Target, a putative glutamate 5-kinase from an unclassified Paenibacillus (possibly just one domain): MKKQWVSFHSQPQGSITVDEGAETALLTGGKSLLPAGIRGSEGDYHPGDVVEVRNLHQETIGRGVVNYAAWQVQAAAGLSSDEVRQRLDVSRIEVIHRDEWVPM

Starting binder, a nanobody of 121 residues: QVQLVESGGGSVQAGGSLRLSCAASGVTSSLSQMGWFRQAPGKQREFVAAISLSRGYTYYADSVKGRFTITRDNAKNTMYLQMDSLKPEDTAVYYCNAPPAFWIIGTAAYWGQGTQVTVSS

Here is the predicted structure of the unmutated complex.
């Protein structure tokens, strides 16, 4: 229900580009998006916004609710969970939680 | 490109106030958020505060919540950091920072050259 509502009723506030491993984890693995798999970003979004998720070919693979602002995503991209906790004051390590993600 | 220039640093006694400014120039439409980081001698640069340029959300490090306020004047492309109830541990070089609205990993954010804040006991 929440996933379908996110897909149909929210305008994306930006996008996040993910690597092949994160794409696989999101599409087939039922896993959350972590900072380590992030390769790029566009837009001015904040925690609770909907963003598009795109692969390295810029194809949209779904939408999700982010737990990070755009500046946090840029600061965290490619880092391990431990590095993110040391450098940023984030409430959650998952950039997009699996329960708030909808593939497209 | 974008240039960021900080001003307003200086020395104050503990409990005092300072207001930092960061003026942005150049292709400022390419920016989405702006913020402040600080670095004390021998320490890693740490996040202080950030503001969304289009939507106005603000973010603060726990160590400054309730004491620092970030605001923006869109007409002047200038961001401000009001620092109240300053403590000696706030002593650092303060850097204005702006990630580009579109980036790929490995692209540097824009940074100012820094302004010194010194809080004496």
């Amino acid at each position: 229900m929440k996933k379908q509502w996110v897909s149909f009723h929210s305008q994306p506030q930006g996008s996040i580009t993910v690597d092949e491993g994160a794409e696989t984890a999101l599409l087939t693995g039922g896993k959350s998006l972590l900072p380590a798999g992030i390769r790029g970003s566009e837009g001015d979004y904040h925690p609770g916004d909907v963003v598009e998720v795109r692969n390295l070919h810029q194809e949209t693979i779904g939408r999700g609710v982010v737990n990070y602002a755009a500046w946090q995503v840029q600061a965290a991209a490619g880092l391990s969970s431990d590095e993110v906790r040391q450098r940023l004051d984030v409430s959650r390590i998952e950039v997009i939680h699996r329960d708030e993600w909808v593939p497209m | 490109q974008v240039q960021l220039v900080e001003s307003g640093g200086g020395s104050v006694q503990a409990g005092g106030s300072l207001r930092l400014s960061c003026a942005a120039s150049g292709v400022t439409s390419s920016l989405s958020q702006m913020g402040w980081f600080r670095q004390a001698p021998g320490k890693q640069r740490e996040f202080v505060a950030a503001i969304s340029l289009s939507r106005g959300y603000t973010y603060y490090a726990d160590s400054v919540k309730g004491r620092f306020t970030i605001t923006r004047d869109n007409a002047k492309n200038t961001m401000y950091l009001q620092m109240d109830s300053l403590k000696p541990e706030d002593t650092a070089v303060y850097y204005c920072n702006a990630p580009p609205a579109f980036w790929i990993i490995g692209t540097a954010a824009y940074w100012g050259q820094g302004t010194q804040v010194t809080v004496s006991s």

The site centers on two stretches of the target. One runs from R39 to D49, through a strand and a loop, and includes the acidic E42, D44 and D49. The other runs from A69 to A77 and includes the helical residues W71 and Q74. The binder's CDR3 lies along the target's R39 to G43 and reaches the helix, while CDR1 and CDR2 meet the target's D44, H46 and W71.

Every structure and outcome here is computed by a model, and none has been tested experimentally. Residues are numbered sequentially along each chain, without an antibody numbering scheme. Each round makes swaps in the binder and is judged against the best design so far.

## Round 1: positions 102 and 103

In CDR3, F102 rests on the target's E42. W103 packs against the target's G40, S41, V73, Q74 and A77, and its backbone hydrogen-bonds to that of S41. What do F102→L and W103→L do together?

Result: The calculation strongly disfavors the pair, and the starting design stays. The model cannot place the variant with confidence. Leucine probably fills too little of the space between strand and helix at 103, though this round cannot separate the swaps.

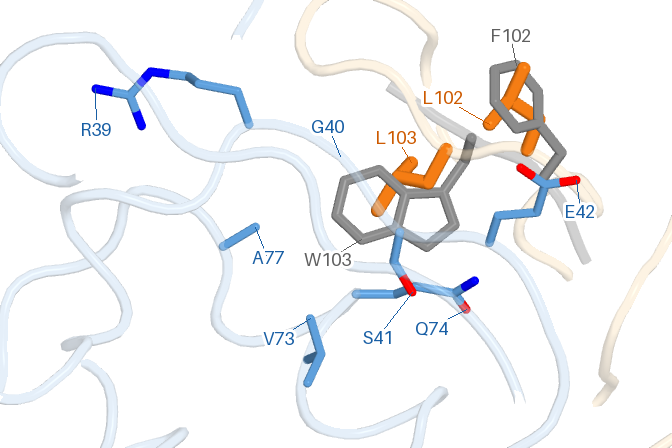
F102→L and W103→L near the target's S41, E42, V73 and Q74, with old side chains gray, new ones orange and target residues blue. Each close-up shows one of several predicted models, with close polar atoms joined by dashes; the text counts only contacts that most of the models share.

## Round 2: positions 33, 101 and 102

Q33 in CDR1 hydrogen-bonds to the target's D44 and to the backbone of Y45 and W71, and packs on A70 and W71. A101 pairs backbones with the target's G43, and F102 lies on E42. How do Q33→F, A101→K and F102→T fare?

Result: The set is favored, and all three swaps are carried forward. F33 trades hydrogen bonds for packing on the target's H46, A69, A70 and W71. K101 keeps the backbone bond, T102 adds a hydrogen bond to E42, and the binder's S52 and R55 gain contact with H46. A lysine may also suit this acidic stretch, but no single swap can be credited.

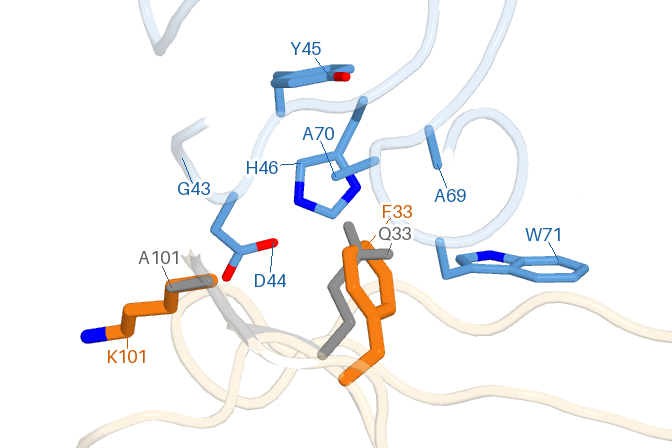
Q33→F and A101→K with the target's G43, D44, H46 and W71.

## Round 3: positions 33, 102 and 104

F33 sits against the target's H46, A69, A70 and W71, T102 hydrogen-bonds to E42, and I104 only grazes R39 and G40. What follows from F33→Q, T102→I and I104→T?

Result: The swaps are predicted to be harmless but bring no gain, so none is kept. Q33 recovers its hydrogen bonds, I102 packs on E42, and T104 remains peripheral. The binder's F37 reaches the target's W71, while S52 and R55 lose their contacts with H46. Polar bonding and aromatic packing may be comparable options at 33.

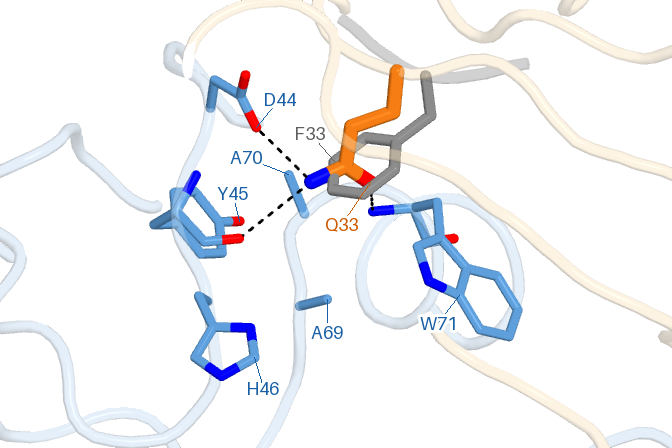
F33→Q beside the target's D44, Y45, H46 and W71.

## Round 4: position 33

F33 fits among the target's H46, A69, A70 and W71. What does the larger ring of F33→W do there?

Result: This swap is predicted to be harmful, and F33 stays. W33 gains a hydrogen bond to the target's D44 and still packs on H46, A69 and W71, but loses A70. The space may accommodate glutamine or phenylalanine more comfortably than a double ring.

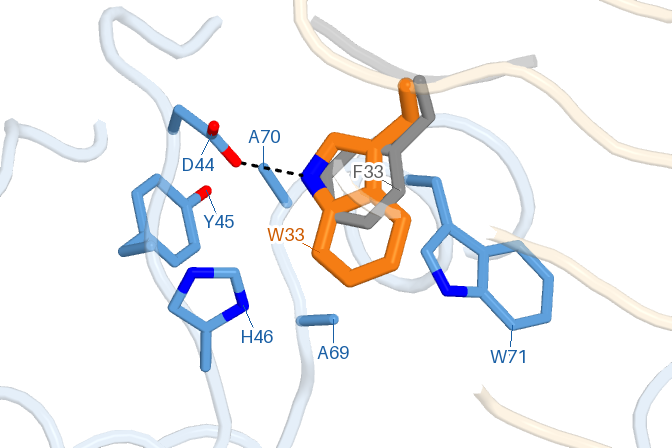
F33→W among the target's D44, H46, A70 and W71.

## Round 5: positions 100 and 104

P100 just brushes the target's Q74, as I104 does R39 and G40. How does the design respond to P100→L and I104→V?

Result: The calculation disfavors the pair, which is dropped. L100 has no lasting contact with the target, and V104 stays marginal. The binder's Y59 loses a hydrogen bond to the target's H46, although it and S52 now pack there. Proline at 100 may help shape CDR3, but the swaps are not tested separately.

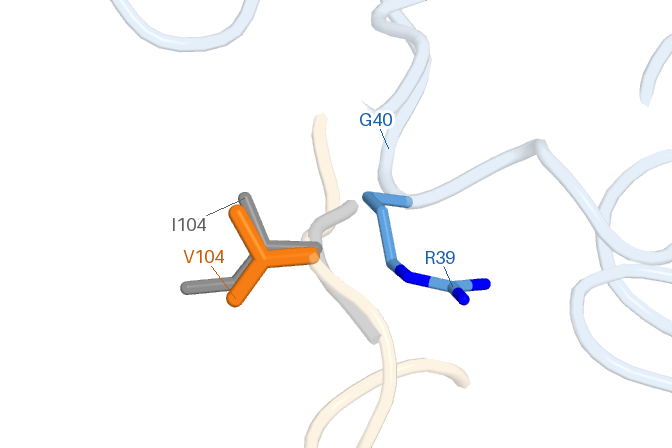
I104→V next to the target's R39 and G40.

## Round 6: position 57

Y57 in CDR2 leans on the target's H46. What happens with Y57→R?

Result: The prediction is essentially unchanged, and Y57 remains. R57 also packs on H46, as does the binder's Y59, and R55 gains a hydrogen bond to the target's Q13. This contact apparently does not require a ring.

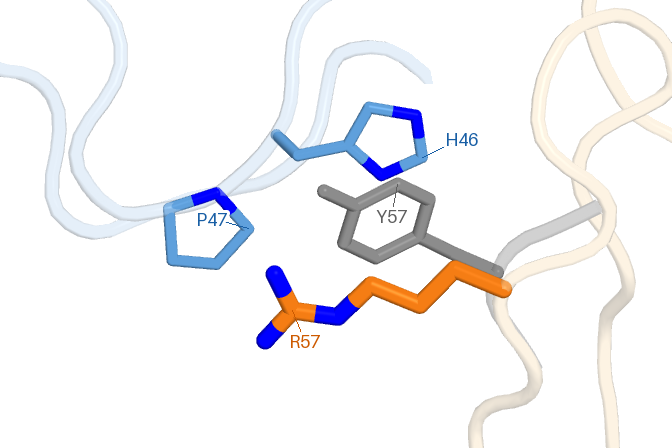
Y57→R with the target's H46 and P47.

## Round 7: position 55

R55 in CDR2 packs on the target's H46 and forms a salt bridge with D49. What is the effect of R55→W?

Result: The swap is predicted to be very harmful and is discarded. No reliable binding arrangement emerges. Tryptophan offers surface for packing but no positive charge, so losing the salt bridge is a likely cause, perhaps along with the ring's bulk.

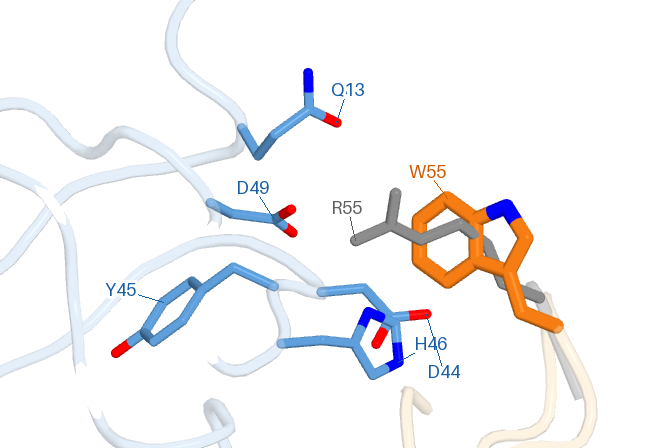
R55→W near the target's Q13, H46 and D49.

## Round 8: position 102

T102 lies against the target's E42 and hydrogen-bonds to it. How does T102→G fare?

Result: Glycine is disfavored, so threonine stays. G102 makes only faint contact with the target's S41 and E42. Since isoleucine is tolerated in round 3, the cost probably comes from lost packing or a looser backbone more than from the missing hydroxyl.

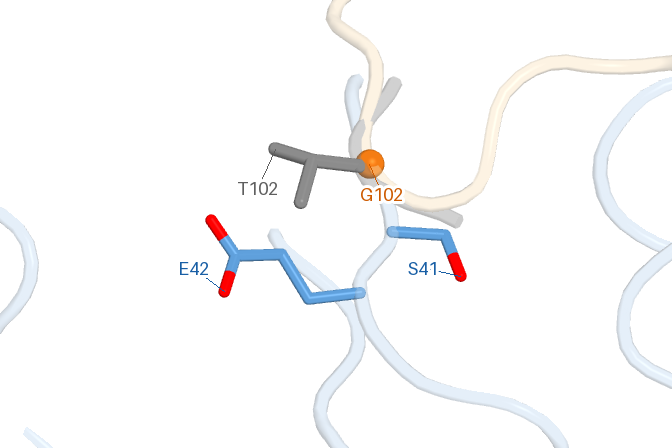
T102→G beside the target's S41 and E42.

## Round 9: positions 57 and 109

Y57 packs on the target's H46, and A109 in CDR3 skims Q74. What comes of Y57→I with A109→P?

Result: The pair is predicted to be helpful, and both swaps join the best design so far. I57 keeps the contact with H46, where the binder's Y59 now packs too, while P109 has no consistent target contact. These contacts explain little. Proline may stiffen the end of CDR3, but its contribution is not isolated.

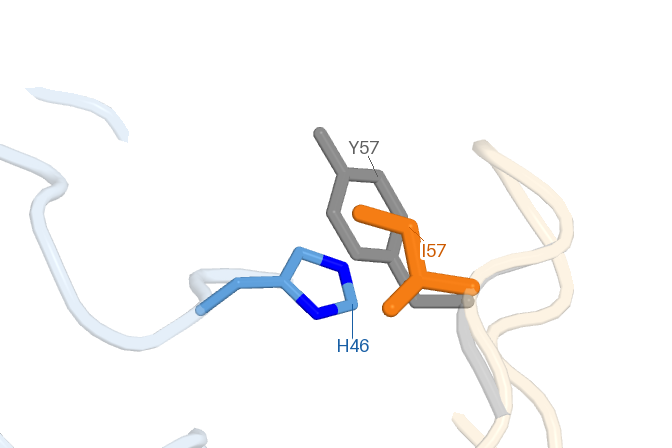
Y57→I against the target's H46.

## Round 10: position 32

S32 in CDR1 rests on the target's D44. What does S32→G change?

Result: The calculation is indifferent, and S32 is retained. G32 hardly reaches D44, which suggests that the serine's packing contributes little.

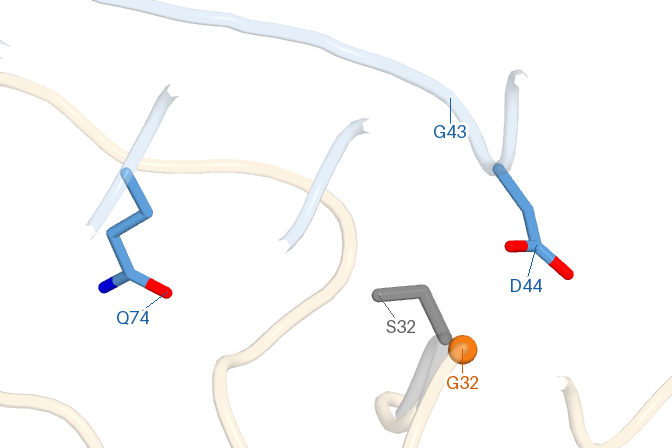
S32→G near the target's G43, D44 and Q74.

## Round 11: position 99

P99, at the start of CDR3, now packs only on the target's W71. What happens with P99→V?

Result: Valine is favored by the calculation and is carried forward. V99 packs on both W71 and Q74, and the binder's P109 also comes to rest on Q74. The branched side chain, or release from proline's backbone constraint, may let the loop settle more closely on the helix.

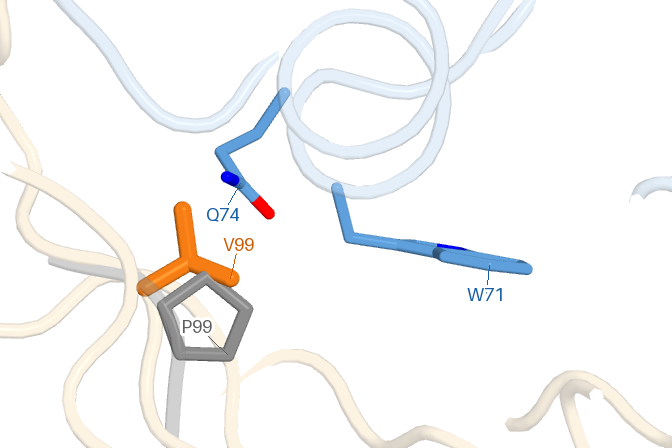
P99→V with the target's W71 and Q74.

## Round 12: positions 55, 57 and 59

R55, I57 and Y59 all pack on the target's H46. R55 also pairs with D49, while Y59 hydrogen-bonds to H46 and covers P47, A69 and W71. How do R55→F, I57→K and Y59→M fare together?

Result: The trio is heavily disfavored and is dropped. The model finds no convincing placement for the binder. Removing R55 could be enough, given round 7, so little can be concluded about lysine at 57 or methionine at 59.

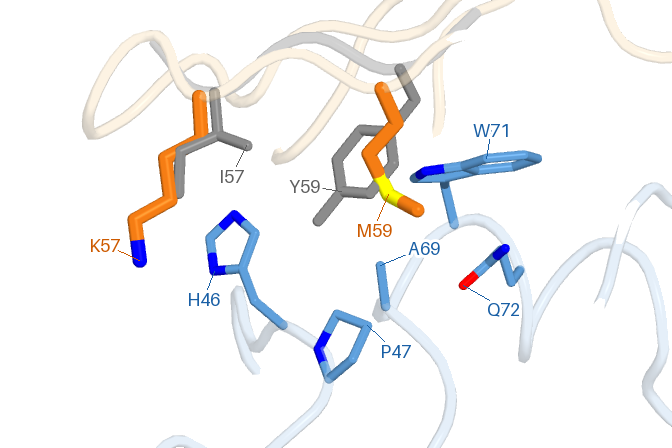
Y59→M and I57→K near the target's H46, P47, A69 and W71.

## Round 13: positions 50 and 55

A50 in CDR2 sits against the target's W71, and R55 contacts H46 and D49. What do A50→K and R55→P do?

Result: The predicted harm is large, and neither swap is kept. The modelled complex is too uncertain to read contacts from. Proline cannot form the salt bridge and may distort CDR2, while lysine may crowd the target's W71. Either could be responsible.

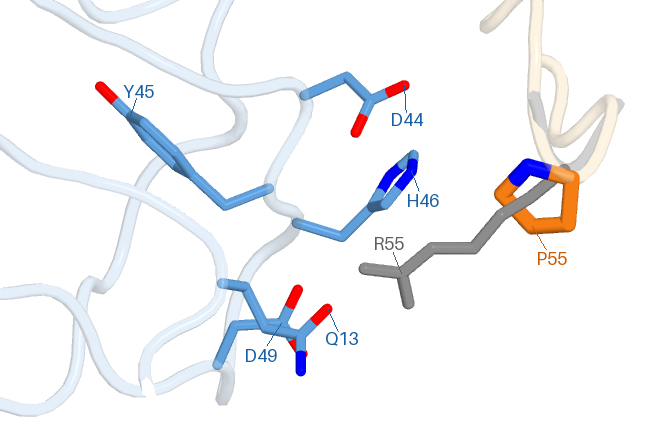
R55→P, with the variant laid onto the earlier design's pose, near the target's D44, H46 and D49.

## Round 14: positions 103 and 108

W103 spans the target's G40, S41, V73, Q74 and A77. A108 packs on Q74 and hydrogen-bonds to it through the binder's backbone. What follows from W103→L and A108→Y?

Result: The calculation strongly disfavors this combination, so the best design so far stands. No dependable pose is found. The leucine shared with round 1 is the likelier cause, though tyrosine could also be too large beside Q74.

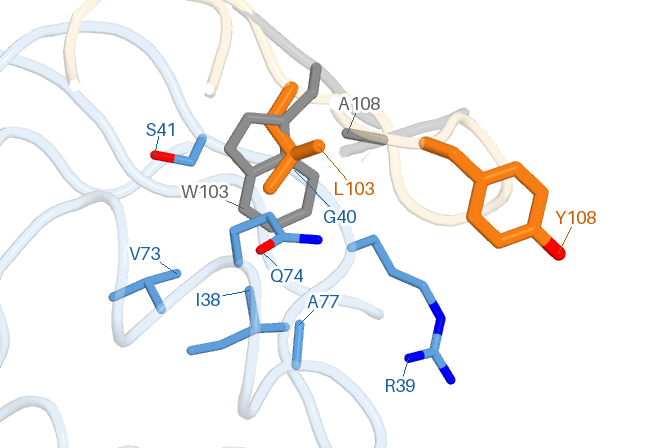
W103→L and A108→Y with the target's S41, V73, Q74 and A77.

## Round 15: position 57

I57 packs on the target's H46. What is the effect of the smaller, more polar I57→T?

Result: The swap is predicted to be neutral, and I57 stays. T57 touches H46 as well. With arginine also tolerated earlier, this position seems to care little about side-chain chemistry.

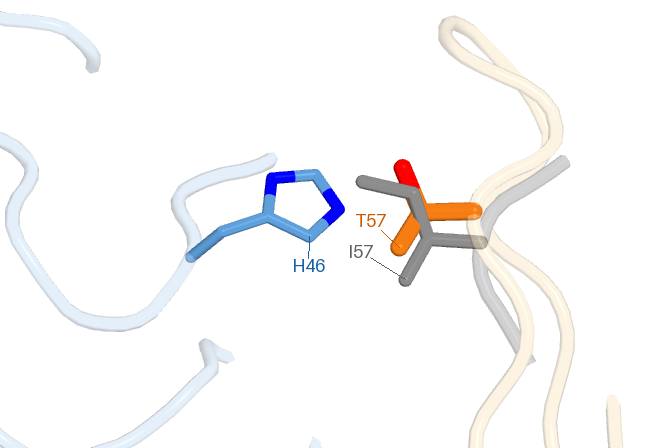
I57→T beside the target's H46.

## Round 16: position 103

W103 lies between the target's G40 and S41 on one side and V73, Q74 and A77 on the other, pairing its backbone with S41. What does W103→S do on its own?

Result: Serine is predicted to be severely harmful and is not adopted. The binder no longer has a well-defined position on the target. Serine could in principle make the same backbone bond, so the ring's packing is probably what matters, consistent with both leucine variants.

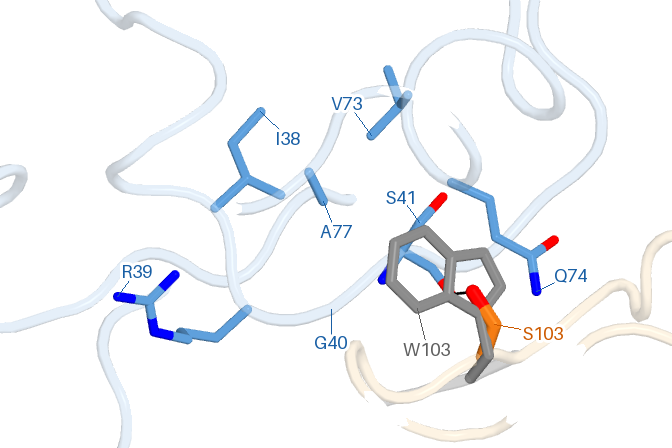
W103→S among the target's G40, S41, V73, Q74 and A77.

## Round 17: positions 32, 33 and 55

S32 touches the target's D44, F33 packs on H46, A70 and W71, and R55 meets H46 and D49. How do S32→F, F33→M and R55→F fare?

Result: The set is disfavored by a wide margin and is discarded. Its predicted pose cannot be trusted. As in every other variant lacking R55, the lost salt bridge is a plausible cause, and it obscures any effect of the CDR1 swaps.

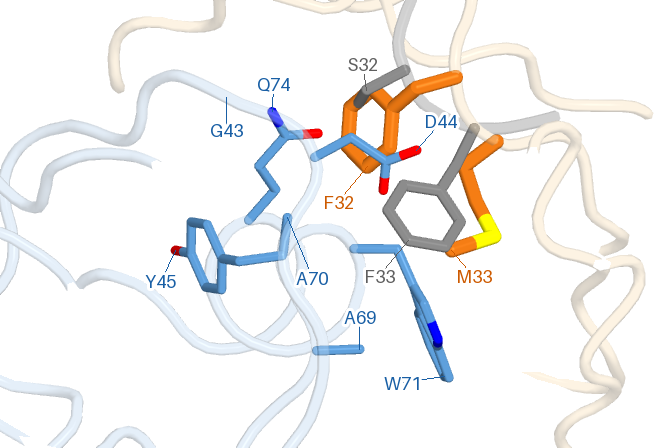
F33→M and S32→F near the target's D44, A70 and W71.

## Round 18: positions 32 and 57

S32 packs on the target's D44, and I57 on H46. What comes of S32→A with I57→Y?

Result: The pair is predicted to be harmless, with no advantage, and is not kept. A32 and Y57 preserve the same contacts. Restoring tyrosine at no evident cost hints that the gain in round 9 owes more to P109, although the accompanying swap leaves this uncertain.

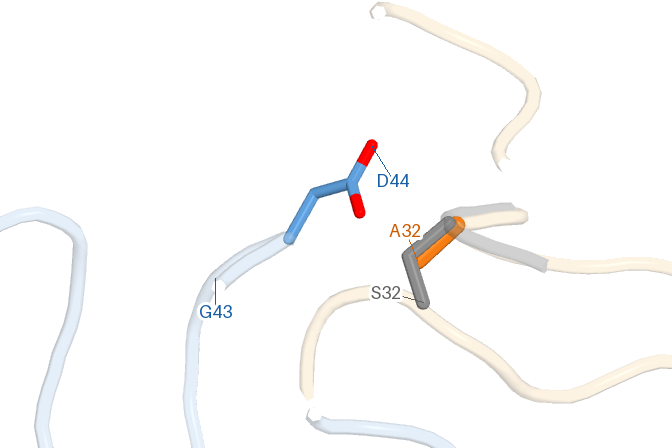
S32→A next to the target's G43 and D44.

## Round 19: position 104

I104 makes only glancing contact with the target's R39 and G40. What happens with I104→P?

Result: The calculation strongly disfavors proline here, and I104 stays. The model cannot settle on a binding pose. The isoleucine's sparse contacts do not explain so large an effect. Its neighbors W103 and I105 pair backbones with the target's S41 and R39, and proline probably disrupts the shape this pairing needs.

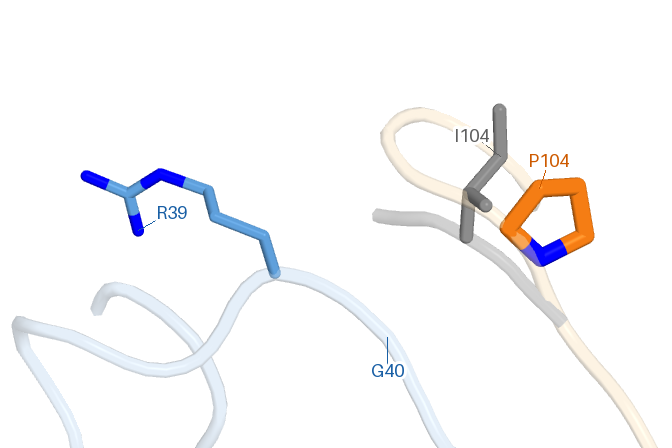
I104→P beside the target's R39 and G40.

## What this target wants

The best design overall comes from round 11 and carries Q33→F, Y57→I, P99→V, A101→K, F102→T and A109→P. The calculation favors it far above the start, although its predicted interface is only moderately confident.

Final binder: QVQLVESGGGSVQAGGSLRLSCAASGVTSSLSFMGWFRQAPGKQREFVAAISLSRGITYYADSVKGRFTITRDNAKNTMYLQMDSLKPEDTAVYYCNAVPKTWIIGTAPYWGQGTQVTVSS

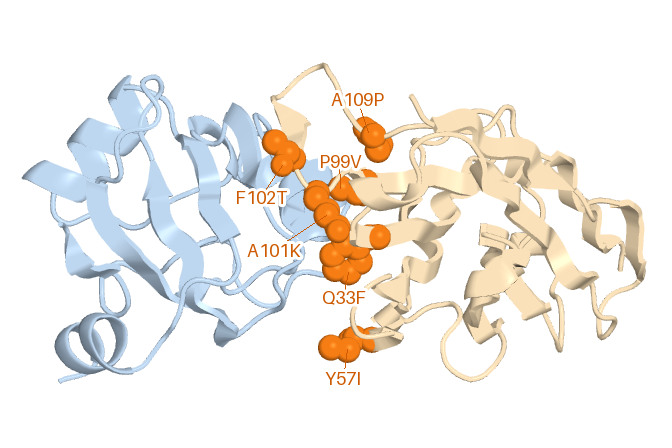
The whole final complex, with the target pale blue, the binder pale orange and side chains that differ from the start as orange spheres.

The predictions favor keeping two binder residues above all: tryptophan at 103, between the target's strand and helix, and arginine at 55, paired with the target's D49. Every variant that replaces either is strongly disfavored. They also favor a CDR3 able to pair its backbone at 101, 103 and 105 with the target's G43, S41 and R39, with a side chain such as threonine or isoleucine at 102 to cover E42.

Around the target's W71 and Q74, valine at binder position 99 is preferred to proline, and either phenylalanine or glutamine appears workable at 33. The binder's F47, A50, Y59 and A108 also pack here, but their individual importance is untested. K101 and P109 belong to favored combinations without being proven alone. Position 57 accepts varied side chains, and 32 accepts small ones.

The swaps the predictions warn against are proline at 104, glycine at 102 and tryptophan at 33, with a less certain caution against replacing P100.